Antibody mutations against a Treponema nucleotide pyrophosphohydrolase

A glutamate on a short loop, right beside a tryptophan, was the most distinctive residue of this site on a Treponema nucleotide pyrophosphohydrolase. The binder was an antibody Fv, and both of its chains initially reached toward that glutamate. Every structure and binding outcome described here came from computational prediction, not measurement.

Target sequence: MKINELLQNLQLNWQEELQKDEWFFAKERDKINSSFTVEESFNAIMKVVFFIQSEANAYLCTELVDILYLLIRKSDTTEIPKDFVTNLQVLKKRLAKDMYSLNILKEIESYYRI

Starting Fv: VH: QVQLQESGPGLVKPSETLSLTCTVSGFSVSDANLHWVRQAPGKGLEWLGVILLKGYKSYNTPFTSRLTISVDTSKNQFSLKLSSVTAADTAVYYCARKHESGSVHWGQGTLVTVSS VL: EIVLTQSPDFQSVTPKEKVTITCRASQSVSSKLHWYQQKPDQSPKLLIKHASTLESGIPSRFSGSGSGTDFTLTINSLEAEDAATYYCQQINILPKTFGQGTKLEIK

Numbering runs sequentially along each chain and follows no antibody scheme. At the start, target Glu22 was hydrogen-bonded to heavy-chain Asn33 and His35, and formed salt bridges with heavy-chain Lys98 and light-chain Lys96. CDR-H2 lay against the neighboring helices. Each mutant was built on and compared with the best design up to that point, called the template.

The first mutant was light-chain Leu94→His, in CDR-L3, where the leucine had rested against target Gln19. Predicted binding was stronger, and this became the template. The histidine kept the contact, and its polar ring may have suited the glutamine amide better than a purely nonpolar side chain did. The gain came even though light-chain Lys96 lost its salt bridge to target Glu22.

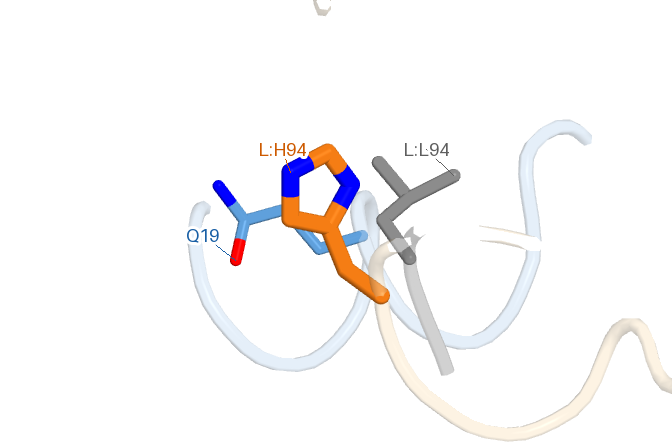
Light-chain Leu94→His beside target Gln19, with the old side chain in gray, the new one in orange and the target in blue. Here and below, any dashes link polar atoms that lie close in one sampled model; only those that persist from model to model count as bonds in the text.

Heavy-chain Gly55→Ile changed a CDR-H2 glycine that only grazed target Tyr59. Predicted affinity fell sharply, so the glycine stayed. The antibody could not be placed reliably on the target, leaving no new contacts to interpret. A bulky, branched residue may have crowded the loop or opposed a backbone shape that glycine adopts easily.

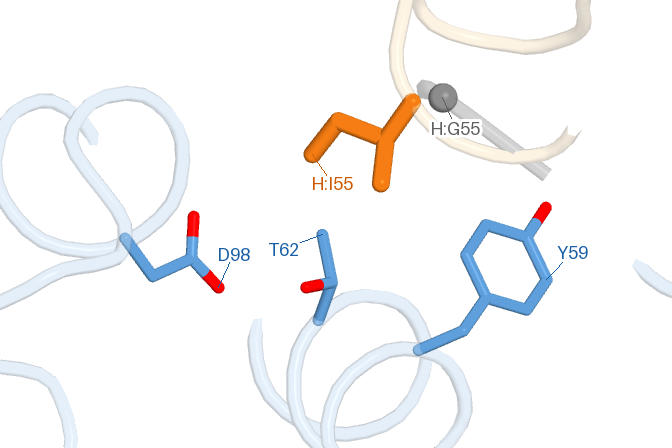
Heavy-chain Gly55→Ile with target Tyr59, Thr62 and Asp98.

In CDR-H3, heavy-chain Glu100→Ser replaced a glutamate that lay against target Trp23, close to the similarly charged target Asp30. Predicted binding was essentially unchanged, and the mutation was not kept. Serine still touched the tryptophan. Either the charge repulsion cost little, or relieving it was offset by shortening the side chain.

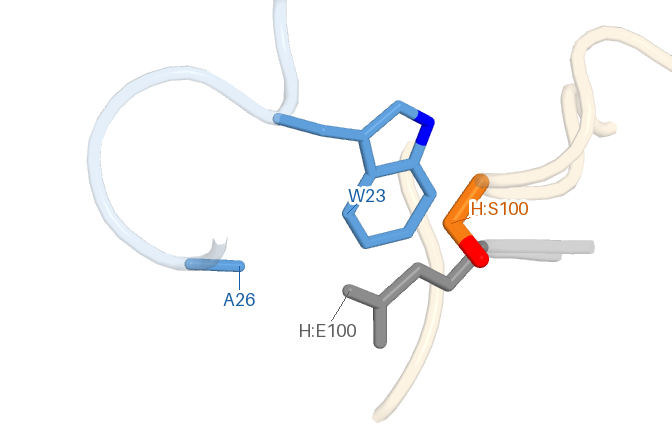
Heavy-chain Glu100→Ser with target Trp23 and Ala26.

Light-chain Ile93→Phe altered a CDR-L3 residue that had no persistent contact with the target. Predicted affinity stayed about level, and the template was retained. The phenylalanine found no lasting partner either. Nearby, light-chain Lys96 gained a hydrogen bond to the backbone of target Gln19, so an added hydrogen bond did not automatically make a better design.

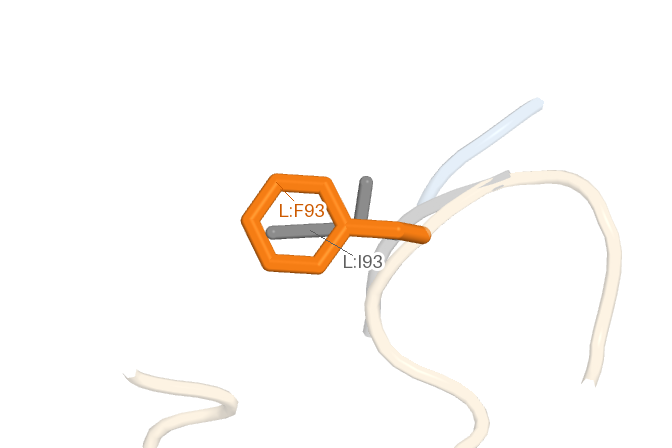
Light-chain Ile93→Phe, with no target residue near enough to be drawn.

Heavy-chain Lys54→Val replaced a CDR-H2 lysine that formed salt bridges with target Glu63 and Asp66. It also lay against target Tyr59, Thr62, Glu63 and Tyr100, with the positive charge of target Arg29 close by. The mutation was predicted to impair binding severely and was dropped. No dependable binding arrangement emerged. Valine has neither the reach nor the charge to engage those acids, whose attraction for the lysine probably outweighed any repulsion from the arginine.

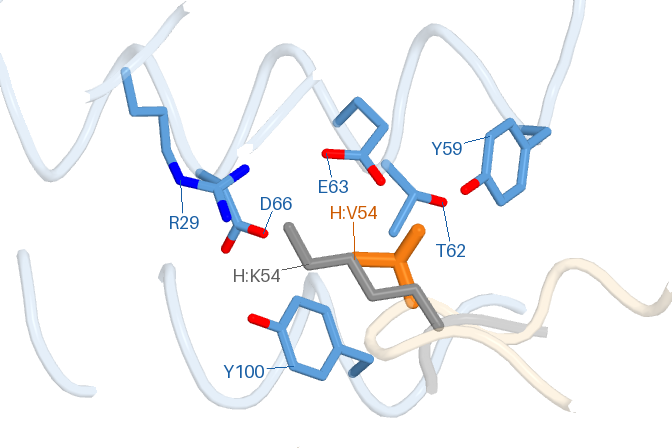
Heavy-chain Lys54→Val among target Arg29, Tyr59, Thr62, Glu63, Asp66 and Tyr100.

The next mutant combined heavy-chain Asn33→Lys with light-chain His94→Thr. The CDR-H1 asparagine had hydrogen-bonded to target Glu22 and nestled against both it and Trp23, while the histidine had touched target Gln19. Predicted binding was much weaker, and neither mutation was carried forward. The modelled complex was too uncertain to assign contacts. A lysine near a glutamate looks attractive, but it may have been too long for the asparagine's space. Losing the histidine could also have contributed, and the effects could not be separated.

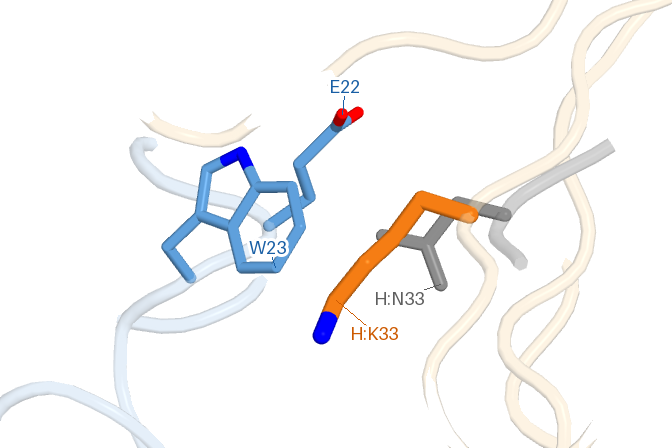
Heavy-chain Asn33→Lys with target Glu22 and Trp23.

Heavy-chain His99→Glu was paired with light-chain Ile93→Lys. The CDR-H3 histidine had only brushed target Trp23, and the isoleucine had no regular partner on the target. Together they were predicted to boost binding, and both entered the template. Heavy-chain Glu99 made a backbone hydrogen bond with target Trp23, while light-chain Lys93 made no lasting contact. Light-chain Lys96 again picked up a hydrogen bond to the backbone of target Gln19, though that had brought no net benefit in the phenylalanine mutant. CDR-H3 may have settled better against the tryptophan, but neither mutation could be credited alone.

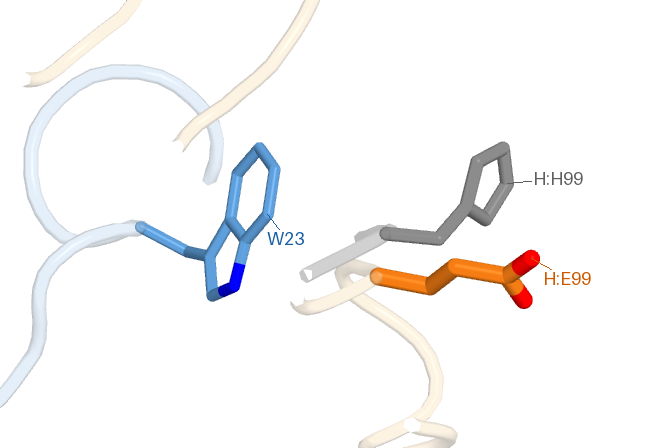
Heavy-chain His99→Glu beside target Trp23.

Heavy-chain Lys54→Gly removed the whole side chain that had paired with target Glu63 and Asp66 and lain against the nearby tyrosines. Predicted affinity fell steeply, and the template kept its lysine. The mutant had no convincing placement on the target. Valine's bulky branch was therefore unlikely to be the whole explanation for the earlier loss, since both replacements gave up the lysine's charge and length.

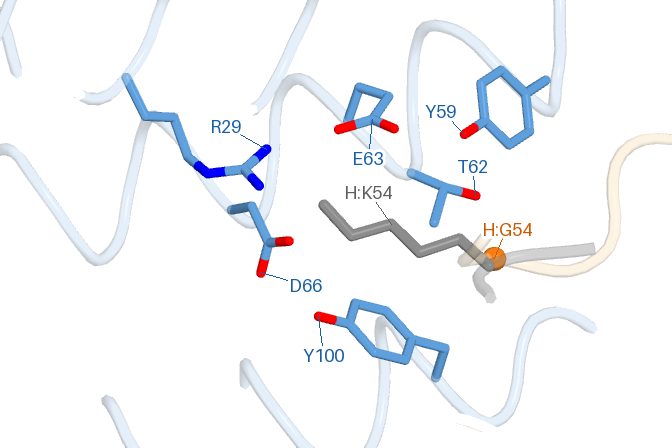
Heavy-chain Lys54→Gly overlaid on the template's pose, with target Arg29, Tyr59, Thr62, Glu63, Asp66 and Tyr100.

Heavy-chain Lys98→Ser shortened a CDR-H3 residue that pressed against target Glu22 and formed a salt bridge with it. Predicted affinity rose, making this mutant the template. Serine hydrogen-bonded to the same glutamate. A compact hydroxyl may have fitted the space around that carboxylate more easily than a long lysine, whose charge is also costly to remove from water.

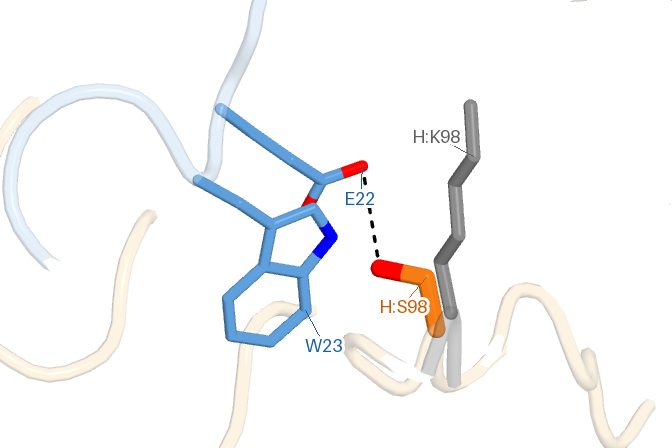
Heavy-chain Lys98→Ser with target Glu22 and Trp23.

Another mutant joined heavy-chain Lys54→Asp with light-chain Lys32→Arg. The heavy-chain lysine had bridged to target Glu63 and Asp66, and the light-chain one, in CDR-L1, to target Asp21. The pair was predicted to diminish binding greatly and was discarded. No trustworthy complex was obtained. Aspartate would have faced an acidic patch with a negative charge of its own, a likely cause given the other results at that position, although the arginine's effect remained unknown.

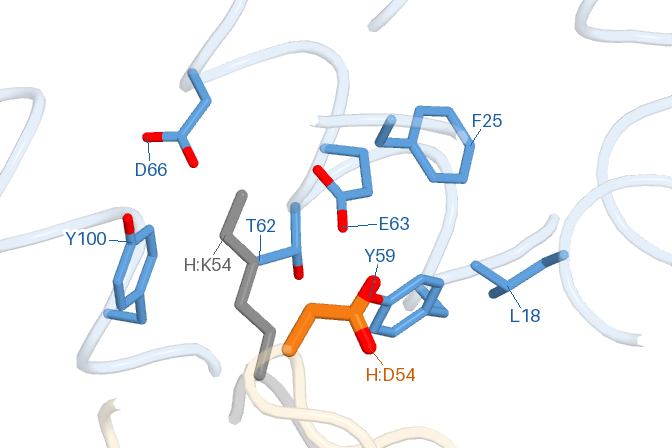
Heavy-chain Lys54→Asp overlaid on the template's pose, with target residues including Tyr59, Glu63, Asp66 and Tyr100.

Heavy-chain Tyr56→Ile exchanged a CDR-H2 aromatic ring that sat against target Trp14, Leu18 and Tyr59. Predicted binding was far weaker, so the tyrosine remained. The antibody's position became uncertain. Hydrophobicity alone was apparently insufficient, perhaps because isoleucine could not span those residues as a broad, flat ring did.

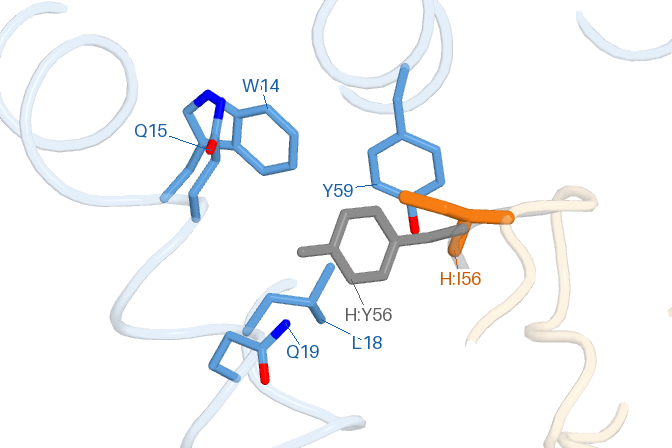
Heavy-chain Tyr56→Ile with target Trp14, Gln15, Leu18, Gln19 and Tyr59.

Heavy-chain Ser58→Arg and heavy-chain Glu100→Val came together. The CDR-H2 serine had made only glancing contact with target Gln19, and the glutamate had leaned on target Trp23 near Asp30. This combination was predicted to impair binding markedly, and the template stood. Arginine now lay against target Gln19 and valine still met Trp23, so the contacts did not explain the loss. Serine had been tolerated at heavy-chain position 100 in an earlier template, but that did not establish that valine would be, and either mutation could have been responsible.

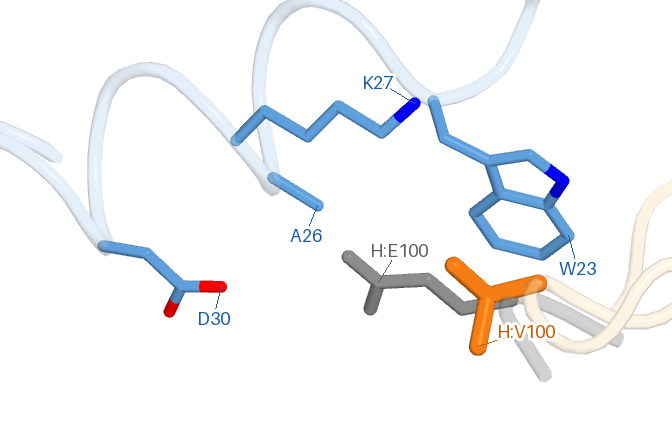
Heavy-chain Glu100→Val with target Trp23, Ala26, Lys27 and Asp30.

Heavy-chain Ser98→Thr added a methyl group to the serine that hydrogen-bonded to target Glu22. It was predicted to improve binding and was adopted into the template. Threonine preserved the bond without gaining another target contact. Its branch may have steadied the hydroxyl or filled a small gap, while remaining much more compact than the original lysine.

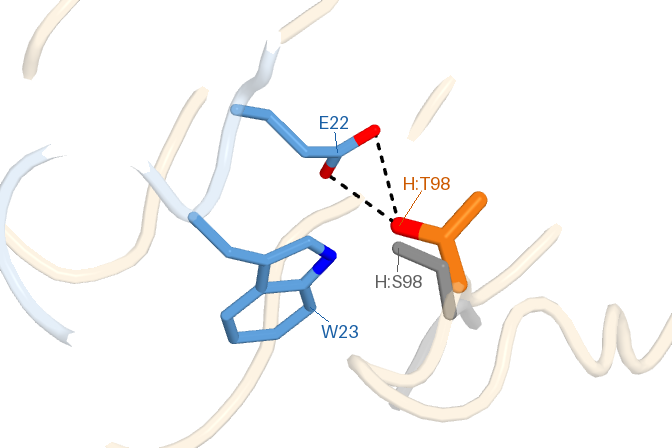
Heavy-chain Ser98→Thr with target Glu22 and Trp23.

Heavy-chain Leu52→Gly took away a CDR-H2 side chain that rested on target Leu18 and Glu22. A large fall in predicted affinity followed, and the leucine was retained. Glycine made no sustained contact with the target. The mutation probably left a hollow in the interface and may also have loosened the loop.

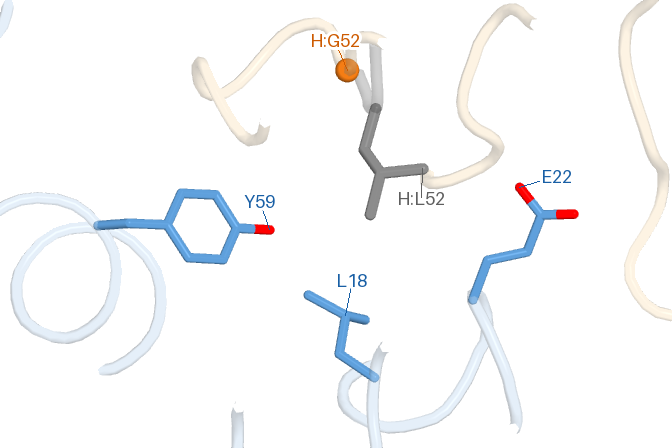
Heavy-chain Leu52→Gly with target Leu18, Glu22 and Tyr59.

Heavy-chain Lys54→Asn put a neutral amide in place of the lysine that bridged to target Glu63 and Asp66. Predicted binding was much weaker, and the template did not change. Asparagine hydrogen-bonded to target Tyr59 and Glu63 and touched Tyr59 and Tyr100, but the salt bridges were gone. Heavy-chain Leu52 also lost contact with target Glu22, as did heavy-chain Tyr56 with target Trp14. Along with the valine, glycine and aspartate mutants, this suggested that a long, positive side chain was needed here and helped to seat the rest of CDR-H2.

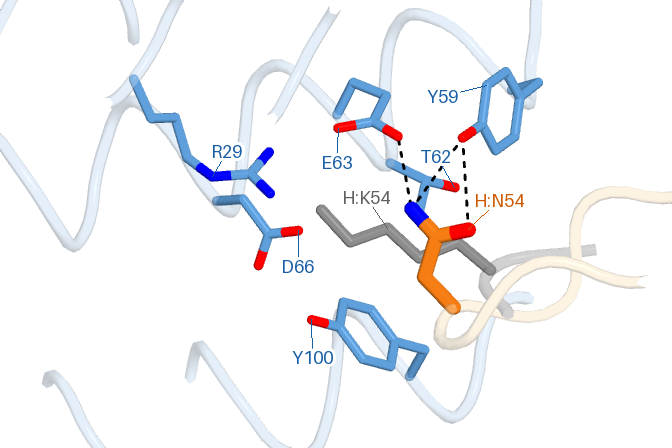
Heavy-chain Lys54→Asn among target Arg29, Tyr59, Thr62, Glu63, Asp66 and Tyr100.

The best design overall carried heavy-chain Lys98→Thr and His99→Glu, together with light-chain Ile93→Lys and Leu94→His. Its predicted binding was far stronger than that of the starting Fv, and its interface was modelled with confidence.

Final Fv: VH: QVQLQESGPGLVKPSETLSLTCTVSGFSVSDANLHWVRQAPGKGLEWLGVILLKGYKSYNTPFTSRLTISVDTSKNQFSLKLSSVTAADTAVYYCARTEESGSVHWGQGTLVTVSS VL: EIVLTQSPDFQSVTPKEKVTITCRASQSVSSKLHWYQQKPDQSPKLLIKHASTLESGIPSRFSGSGSGTDFTLTINSLEAEDAATYYCQQINKHPKTFGQGTKLEIK

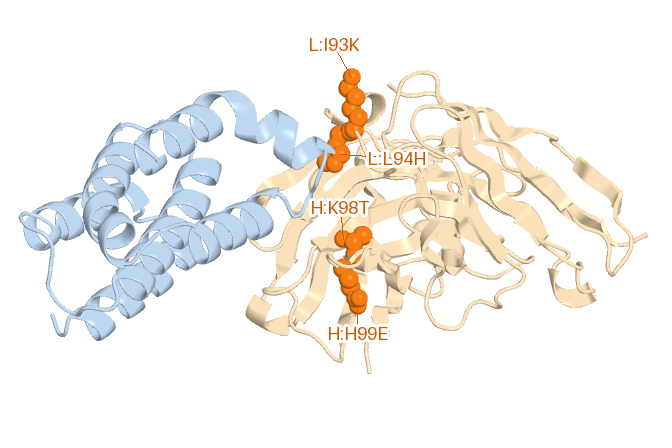
The whole final complex, with the target in pale blue, the binder in pale orange and side chains that differ from the start as orange spheres.

Around target Glu22, the predictions favored compact hydrogen-bond donors: heavy-chain Asn33 and His35, plus a small hydroxyl residue at heavy-chain position 98, where threonine outranked serine and serine outranked lysine. Target Trp23 was covered by heavy-chain Asn33 and Glu100, the latter replaceable by serine with little predicted effect. Histidine was preferred to leucine at light-chain position 94, against target Gln19, and light-chain Lys32 ended up hydrogen-bonded to the backbone of target Lys20. Heavy-chain Glu99 and light-chain Lys93 were supported only as a pair, and neither was among the final interface contacts.

Against the helices, the predictions favored keeping CDR-H2 intact: heavy-chain Leu52 for nonpolar packing on target Leu18, heavy-chain Lys54 to reach target Glu63 and Asp66, heavy-chain Gly55 for its small size or flexibility, and heavy-chain Tyr56 to cover target Trp14, Leu18 and Tyr59. They argued against stripping away that packing, adding bulk at the glycine, or replacing the lysine with something shorter and neutral or acidic. Charge matching was thus a local matter, with a lysine favored at the helical acids and a neutral hydroxyl at the loop glutamate.